# Side-chain substitutions in a minibinder against 16S rRNA aminocarboxypropyltransferase

The target is 16S rRNA aminocarboxypropyltransferase from the TACK group.

Target sequence: MDPVQLFVLHLHQCDPRKCTSLKLKRFGLVRLVGSPRRLPGGAIILTPFSRRVLNPSDRVTAVRRGIVAVDCSWNEIEVLRSLRLRGFGRRLPLLFAANPINYAKPHKLSTVEAFAAALYILGFEELADRLLSLFKWGPHFVSLNERLLSLYAKAKSESEVVDAERQIVRELLGG

Starting minibinder: MKISPLEGMLLQFYIFENLLGGVKEEEAKKTIEYFGLKITYEEAMEYFKENREKMKEILRKLLEQ

Modelled complex:
Amino acid sequence: MDPVQLFVLHLHQCDPRKCTSLKLKRFGLVRLVGSPRRLPGGAIILTPFSRRVLNPSDRVTAVRRGIVAVDCSWNEIEVLRSLRLRGFGRRLPLLFAANPINYAKPHKLSTVEAFAAALYILGFEELADRLLSLFKWGPHFVSLNERLLSLYAKAKSESEVVDAERQIVRELLGG
Amino acid sequence: MKISPLEGMLLQFYIFENLLGGVKEEEAKKTIEYFGLKITYEEAMEYFKENREKMKEILRKLLEQ
């Protein structure tokens, strides 16, 4: 029994060789739905457009209602902005992609990386590792983001996550 | 902005160097292997030394986006 239920709003077909959400569904780790009305209400919704940053205080909501990711192409990102999903929108804090499509890019996470990051931040490391293990590059995501995930998971508030982001940016751009 | 696989690897080395205490040989070799690059660790580190400031600037642009 997984401690947190994971849902994907899947808006378009994707290339099976590149789409991480389809592999997650095939292994029974997420539920894909094609329409917003089939999502659980009150879930944590991972979206780049929220002003609220995911932080450990979101754990209770995630356990009770689940976590939703929206799987859409770059051309559809504006559709995501216009959607009004019922739940609590959260952006992920700064993290670096390891997936082969957006490797090294900040914030350009695949669906599996987004779920794994959320689960790490919320204290569900074993489930996060299970998701990532389905991808050859998956464990590398954790190695690349080791310090960031640790800082975010230890934060006691949303503001501490934001502060950690600012510190990381200052260290990376030094000067 | 588009970045090449080699530049992607070097950006990860930049992250290792600035946030994780250095580019550890084992992690660098894993990174080279994950992306299928046909270069040695020594060659990768030479490319990194030659391009460290370029990686910083690329990262600055990516973070501003």
């Amino acid at each position: 029994m997984d401690p947190v239920q994971l849902f994907v709003l899947h808006l378009h077909q994707c290339d099976p060789r590149k789409c991480t959400s389809l592999k997650l569904k095939r292994f029974g780790l997420v539920r894909l739905v094609g329409s917003p009305r089939r999502l659980p209400g009150g879930a944590i919704i991972l979206t780049p457009f929220s002003r609220r940053v995911l932080n450990p205080s979101d754990r209770v909501t995630a356990v009770r209602r689940g976590i939703v990711a929206v799987d859409c192409s770059w051309n559809e990102i504006e559709v995501l902005r216009s959607l009004r999903l019922r739940g609590f929108g959260r952006r992920l804090p700064l993290l670096f992609a390891a997936n082969p499509i957006n490797y090294a890019k900040p914030h350009k996470l695949s669906t599996v990386e987004a779920f794994a990051a959320a689960l790490y931040i919320l204290g569900f490391e074993e489930l996060a590792d299970r998701l990532l293990s389905l991808f050859k590059w998956g464990p590398h995501f954790v190695s690349l983001n080791e310090r960031l995930l640790s800082l975010y998971a230890k934060a006691k508030s949303e503001s501490e996550v934001v502060d950690a982001e600012r510190q990381i940016v200052r260290e990376l751009l030094g000067g | 902005m588009k970045i090449s696989p080699l530049e992607g690897m070097l950006l990860q080395f930049y992250i290792f160097e600035n946030l994780l205490g250095g580019v550890k040989e084992e992690e660098a070799k894993k990174t080279i292997e994950y992306f299928g690059l046909k270069i040695t660790y020594e060659e990768a580190m030479e490319y990194f030394k030659e391009n460290r400031e370029k990686m910083k600037e690329i990262l600055r642009k990516l973070l501003e986006q």

All structures and binding effects described here are computed, not measured.

## 1. Candidate N18→V/L20→Y/T31→S

The N18→V/L20→Y/T31→S variant is predicted to bind more strongly than the baseline, meaning the best design so far, here the starting one.

Residues numbered up to 65 in this discussion are the binder's, and higher ones are the target's. On binder helix 1, N18 only grazes the target, whereas valine rests against E171 and L172. Tyrosine at 20 keeps leucine's contact with R147, adds L144, and hydrogen-bonds to the backbone of L144, E146 and R147. Its hydroxyl offers exposed backbone a partner that leucine cannot. On helix 2, S31 forms a hydrogen bond to H140, which threonine hardly reached. Any of these could contribute, and all three enter the baseline.

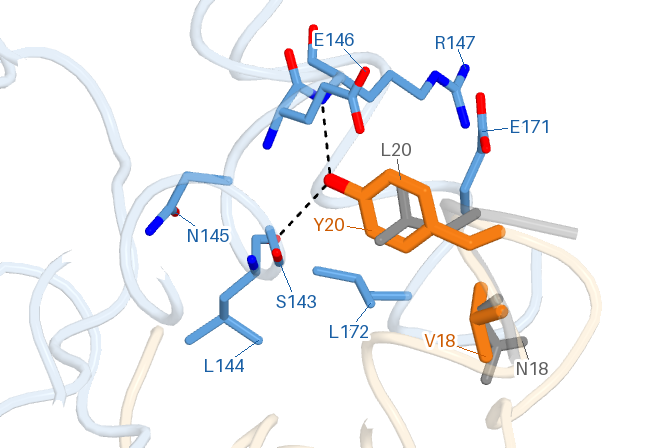
L20→Y and N18→V near target L144, E146, R147, E171 and L172, with old side chains gray, new ones orange and target residues blue. Only one of the repeated predictions is pictured each time, with dashes for its possible hydrogen bonds; the discussion ignores those that don't recur across predictions.

## 2. Candidate Y34→R/R60→M

Flagging Y34→R/R60→M: probably indistinguishable from the baseline in predicted affinity.

On helix 2, arginine gives up the tyrosine's contact with target W137 but hydrogen-bonds to H140, possibly an even trade. On helix 3, methionine lies against L173 as R60 does, suggesting that this contact needs the chain more than the charge. Neither substitution is kept.

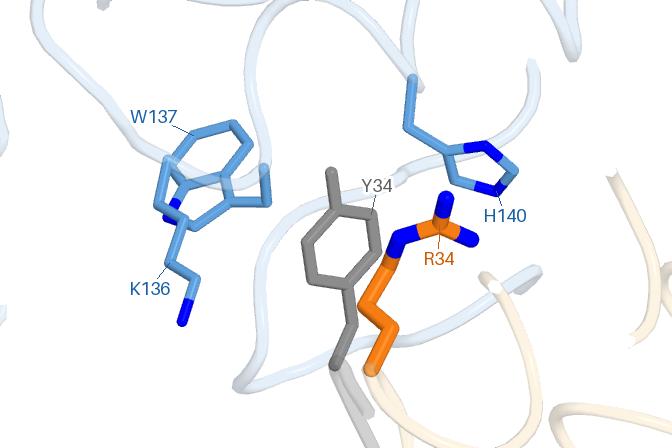
Y34→R beside target K136, W137 and H140.

## 3. Candidate M9→A/F35→Q

The M9→A/F35→Q form of the binder is predicted to grip the target more tightly.

M9 on helix 1 has no lasting contact, and alanine only brushes target Y103. Glutamine at 35 on helix 2 leans on Y103, as phenylalanine did. The clearer changes are nearby: Q12 leaves A104, H140 and L144 for Y103, S31 hydrogen-bonds to Y103, and E27 settles against H140. Less bulk may let these polar neighbours fit better. Both substitutions join the baseline.

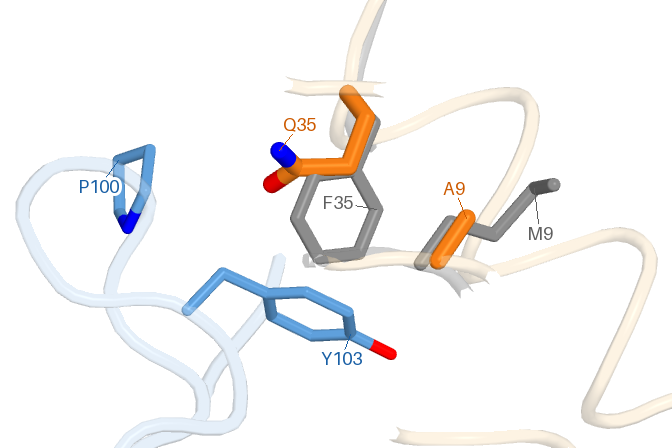
F35→Q and M9→A with target P100 and Y103.

## 4. Candidate G8→V/I15→F

Compared with the baseline, the binder carrying G8→V/I15→F shows a large predicted loss of affinity.

Both sites lie on helix 1. Valine reaches target Y103, and phenylalanine keeps F96 but exchanges L144 for L172. Meanwhile binder M1 and I3 lose K105, and L11 loses A104. The added bulk may lever the start of the helix away from this target loop.

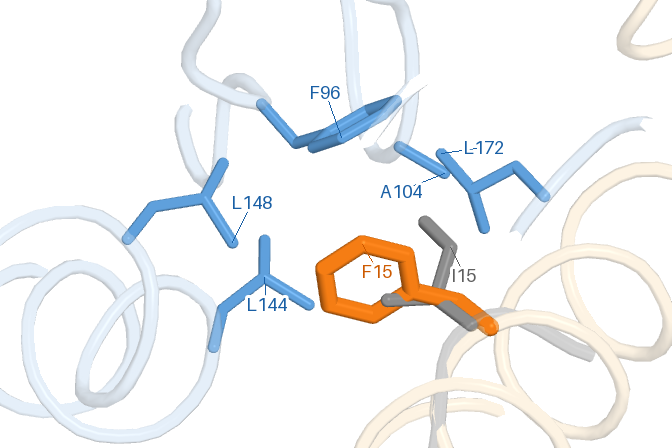
I15→F among target F96, L144 and L172.

## 5. Candidate E27→A/L62→R/L63→I

The E27→A/L62→R/L63→I variant is expected to bind more weakly than the baseline.

Alanine on helix 2 cannot make E27's hydrogen bonds to target H140 and S143. On helix 3, R62 still touches P106 but brings positive charge close to K105, while I63 exchanges L173 for V169. Lost hydrogen bonds and charge repulsion are both plausible costs.

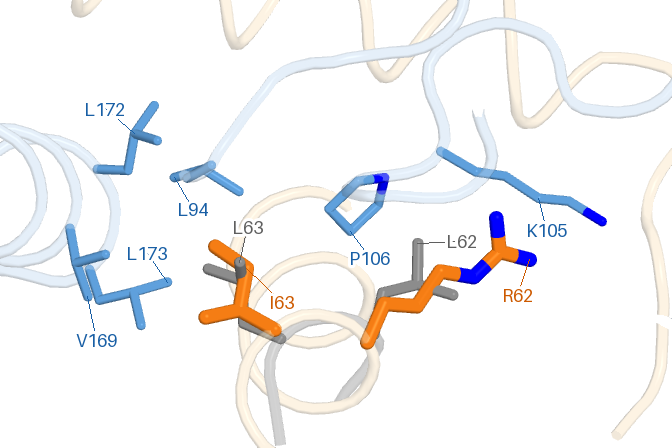
L63→I and L62→R near target L94, K105, P106, V169 and L173.

## 6. Candidate Y20→Q/E27→M

Flagging Y20→Q/E27→M: predicted to be much looser than the baseline.

Glutamine at 20 still hydrogen-bonds to target backbone, now at S143 and L144, but lacks the ring that lay against L144. Methionine at 27 is a poor hydrogen-bond partner and only skims H140 and S143. Two polar anchors are disturbed together, so their costs cannot be separated.

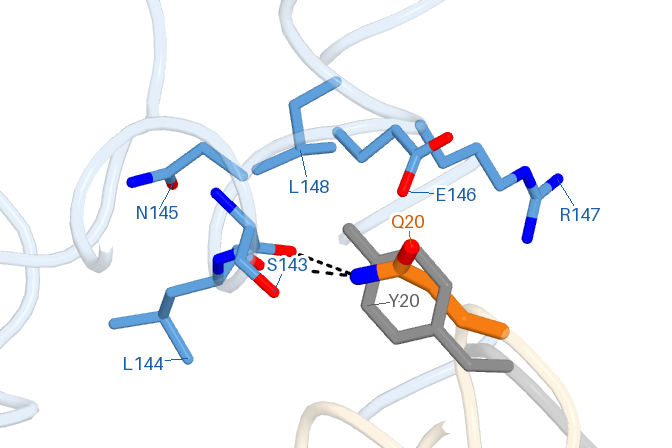
Y20→Q beside target S143, L144 and R147.

## 7. Candidate G8→M/Q12→I/Q35→Y

The G8→M/Q12→I/Q35→Y form is expected to grip the target far less tightly.

Each new side chain finds a partner. On helix 1, M8 meets target K105 and I12 touches Y103, A104 and L144, while Y35 hydrogen-bonds to the Y103 backbone. Yet the binder shifts, M1 and I3 lose K105, and Y34 loses K136. Local gains can apparently come at the expense of the overall fit.

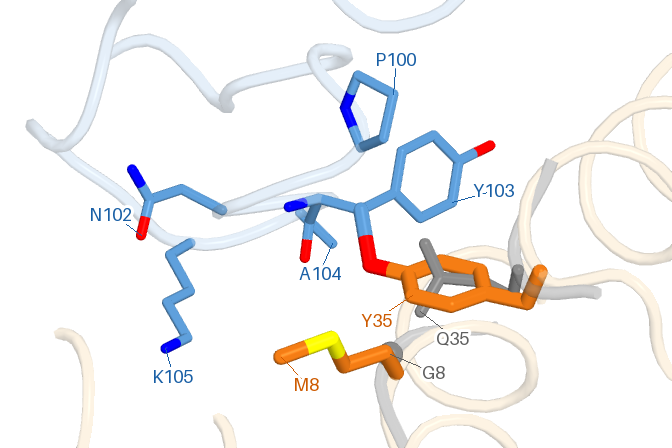
Q35→Y and G8→M near target Y103, A104 and K105.

## 8. Candidate F16→W/E27→K

Relative to the baseline, the binder carrying F16→W/E27→K shows a steep drop in computed affinity.

F16 on helix 1 rests on target L144, but the larger tryptophan scarcely touches it. Lysine reverses the charge at 27 and loses the hydrogen bonds to H140 and S143. Binder E33 also loses its salt bridge to K136, suggesting that helix 2 is less well seated.

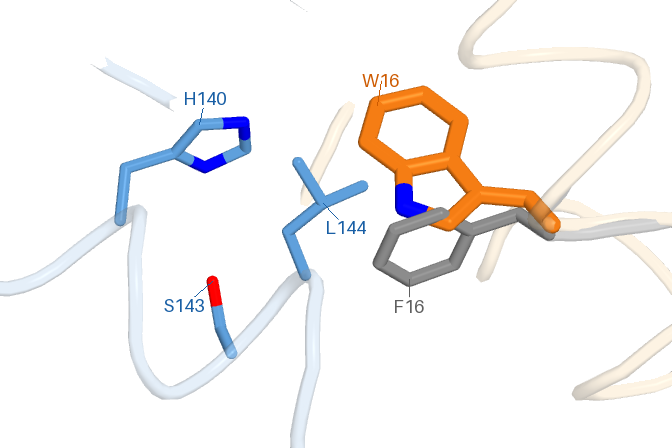
F16→W with target H140, S143 and L144.

## 9. Candidate G8→A/S31→A/Y34→M

The G8→A/S31→A/Y34→M variant is predicted to bind on par with the baseline.

Like glycine, alanine at 8 only brushes target Y103 and A104. A31 loses serine's hydrogen bond but stays against Y103. M34 keeps W137 and trades K136 and H140 for Y103. Small size may therefore matter more at 31 than the hydroxyl. The baseline is unchanged.

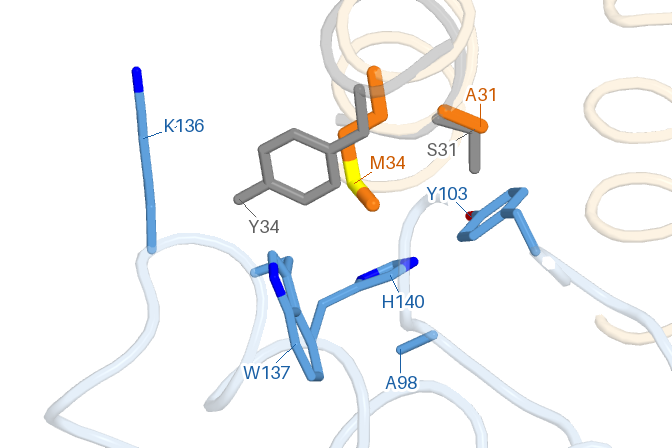
Y34→M and S31→A near target Y103, K136, W137 and H140.

## 10. Candidate Q12→L/Y20→D/K56→Y

Flagging Q12→L/Y20→D/K56→Y: expected to be far looser than the baseline.

No reliable bound arrangement emerges, so the new contacts are unknown. In the baseline, Q12 touches target Y103, Y20 holds the backbone around L144, and K56 on helix 3 hydrogen-bonds to the backbone of L173 and G174. A charged aspartate is a poor partner for backbone carbonyls, which may be part of the problem.

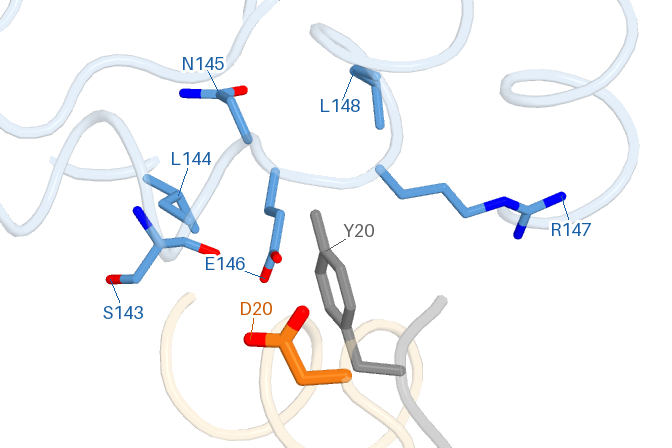
Y20→D near target L144, E146 and R147, with the variant laid onto the baseline's pose.

## 11. Candidate A9→Y/S31→L/L63→W

The A9→Y/S31→L/L63→W form is predicted to grip the target much less tightly.

All three side chains grow. Y9 reaches target Y103, while L31 leaves it for H140, giving up serine's hydrogen bond. W63 gains H107 and V169 but loses P106, and binder M1 no longer bonds to K105. Crowding at one or more sites is a reasonable inference.

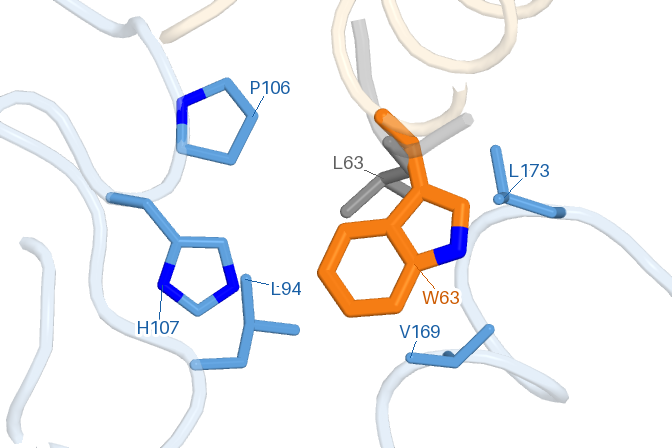
L63→W among target L94, P106, H107, V169 and L173.

## 12. Candidate Y20→V/Y34→K

In comparison to the baseline, the binder carrying Y20→V/Y34→K shows a modelled loss of affinity.

Valine is short, has no hydroxyl, and makes no lasting contact. K34 only skims target K136, W137 and H140, all of which tyrosine covered. Since arginine and methionine were tolerated at 34 in other combinations, losing Y20 is the likelier cause, though it is not isolated.

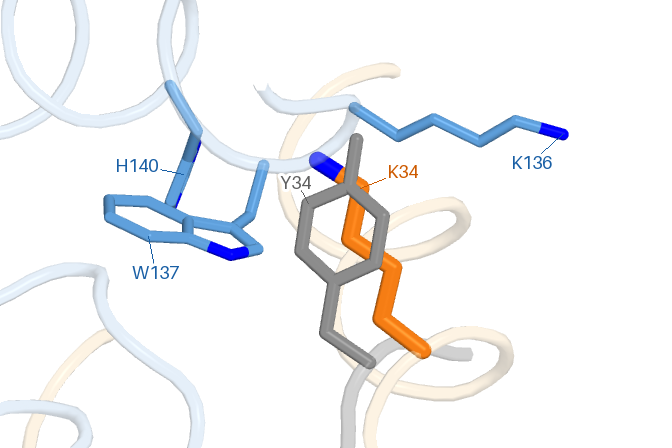
Y34→K beside target K136, W137 and H140.

## 13. Candidate I3→M/K30→E

The I3→M/K30→E variant is predicted to show weaker binding than the baseline.

Methionine in the binder's N-terminal loop preserves the contact with target K105. On helix 2, glutamate at 30 largely loses lysine's contact with H140, and E27 loses its hydrogen bonds to H140 and S143. Two acids one helical turn apart may repel each other and pull E27 out of place.

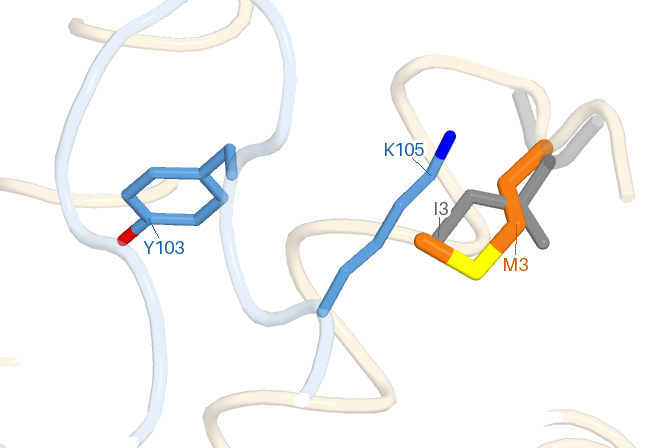
I3→M with target Y103 and K105.

## 14. Candidate Q35→V/K56→F

Flagging Q35→V/K56→F: modelled as a great deal looser than the baseline.

Neither new residue holds a contact, and the binder moves on the target. Valine no longer reaches Y103. Phenylalanine cannot replace the lysine amine that bonds to the backbone of L173 and G174. Binder Q12, Y14 and E27 lose contacts too, consistent with the loss of an anchor.

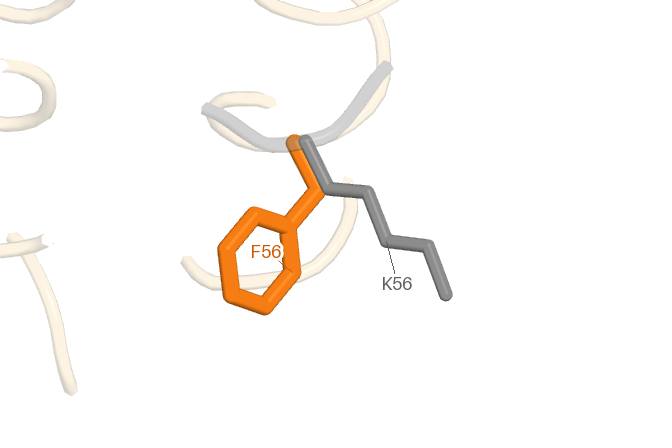
K56→F with the old binder laid onto the new pose, and no target residue close enough to draw.

## 15. Candidate V18→L/Q35→Y/Q65→W

The V18→L/Q35→Y/Q65→W form is expected to hold the target far less tightly.

L18 trades target E171 for G175, Y35 adds P100 and a hydrogen bond to the A98 backbone, and C-terminal W65 finds H107. However, binder Y14 loses both its backbone hydrogen bond and its packing at L172, and K56 no longer rests on L173. The new contacts apparently do not repay these losses.

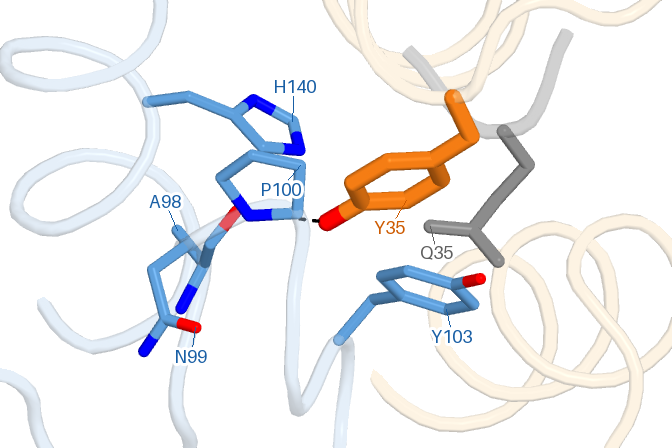
Q35→Y near target A98, P100 and Y103.

## 16. Candidate L11→M/L63→W

Compared with the baseline, the binder carrying L11→M/L63→W shows a large computed loss of affinity.

M11 on helix 1 keeps target A104, and W63 keeps L94 and P106 while trading L173 for V169. These local changes explain little. Distant losses at binder I3, Y14 and E27 suggest a wider disturbance, perhaps from the bulky tryptophan.

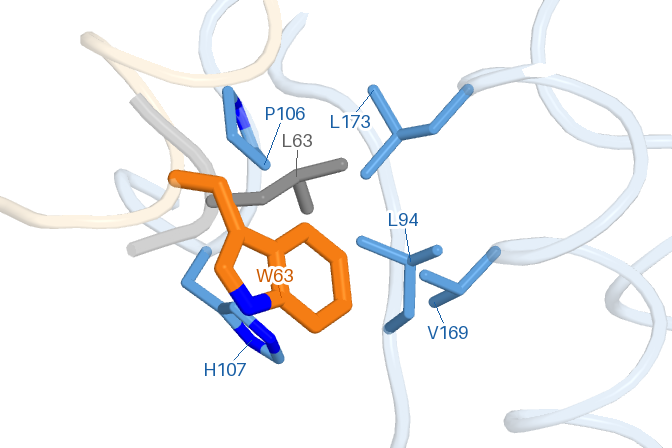
L63→W with target L94, P106, V169 and L173.

## 17. Candidate E27→N/R60→I

The E27→N/R60→I variant is expected to bind much more weakly than the baseline.

I60 preserves the contact with target L173. Asparagine at 27 is polar, but shorter and uncharged, and it loses H140 and S143. Binder S31 and E33 also lose their partners. Every candidate replacing E27 fares worse, which suggests that both reach and charge matter there.

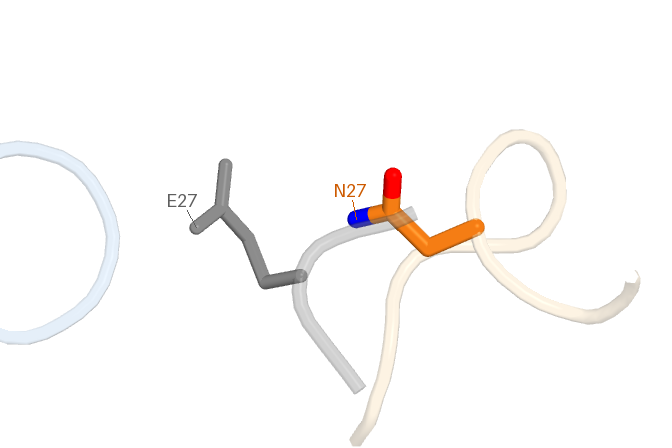
E27→N with the old binder laid onto the new pose, and no target residue near enough to show.

## 18. Candidate I3→T/E33→A/R60→K

Flagging I3→T/E33→A/R60→K: predicted to be no tighter or looser than the baseline.

Threonine only grazes target K105, alanine on helix 2 removes the salt bridge to K136, and K60 still lies against L173. The two diminished contacts thus appear dispensable, even though they also vanish in several poorer candidates. These substitutions are not carried forward.

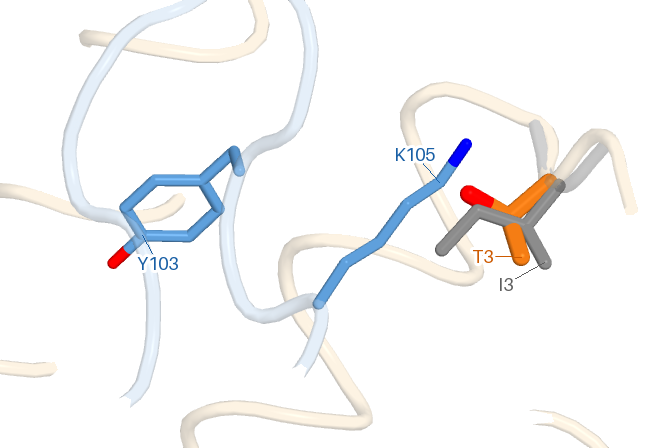
I3→T beside target Y103 and K105.

## 19. Candidate A9→W/S31→L

The A9→W/S31→L form is predicted to grip the target less tightly.

Tryptophan finds no lasting partner. L31 again leaves target Y103 for H140, while binder E27 loses its hold on that histidine. Leucine may compete with E27 for space, which would fit the tolerance of the smaller alanine at 31.

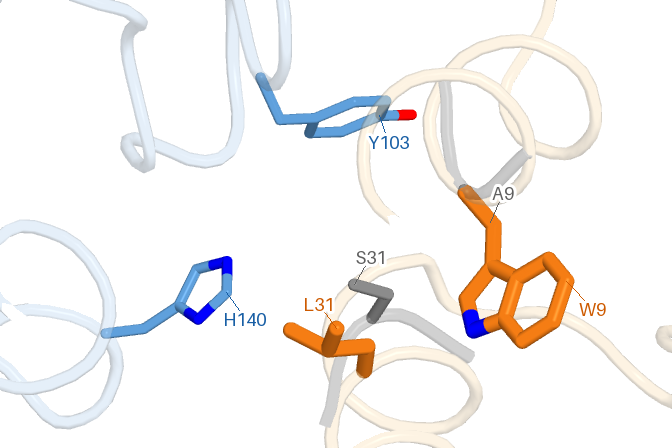
S31→L and A9→W with target Y103 and H140.

## What the target wants from a binder

The best design is candidate 3, which carries M9→A/N18→V/L20→Y/T31→S/F35→Q. It has a confidently modelled interface and is predicted to bind far better than the starting design.

Final sequence: MKISPLEGALLQFYIFEVLYGGVKEEEAKKSIEYQGLKITYEEAMEYFKENREKMKEILRKLLEQ

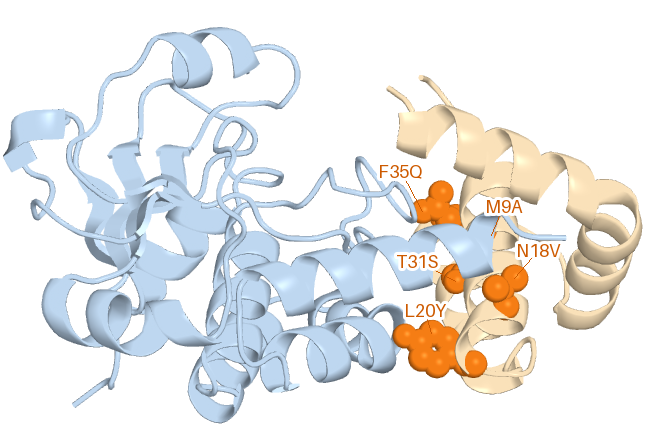
The final complex, with the target pale blue, the binder pale orange and side chains that differ from the start as orange spheres.

The predictions favor a hydrophobic core of closely fitting side chains. Binder I15 and F16 cover target L144, with I15 also on F96. Y14, V18 and L19 gather around L172, while L59, L62 and L63 meet P106, with L63 also reaching L94 and L173.

Around this core they favor three polar anchors: tyrosine at 20 for the backbone of L144, E146 and R147, glutamate at 27 for H140 and S143, and lysine at 56 for the backbone of L173 and G174. Near target Y103, they favor small residues at binder positions 8, 9 and 31 and glutamines at 12 and 35. Positions 3, 33, 34 and 60 appear more forgiving.

The predictions argue against enlarging core side chains, crowding the Y103 loop, placing positive charge at 62 beside target K105, or putting another acid next to binder E27. Because every candidate combines substitutions, these preferences are inferences, firmest where several candidates agree.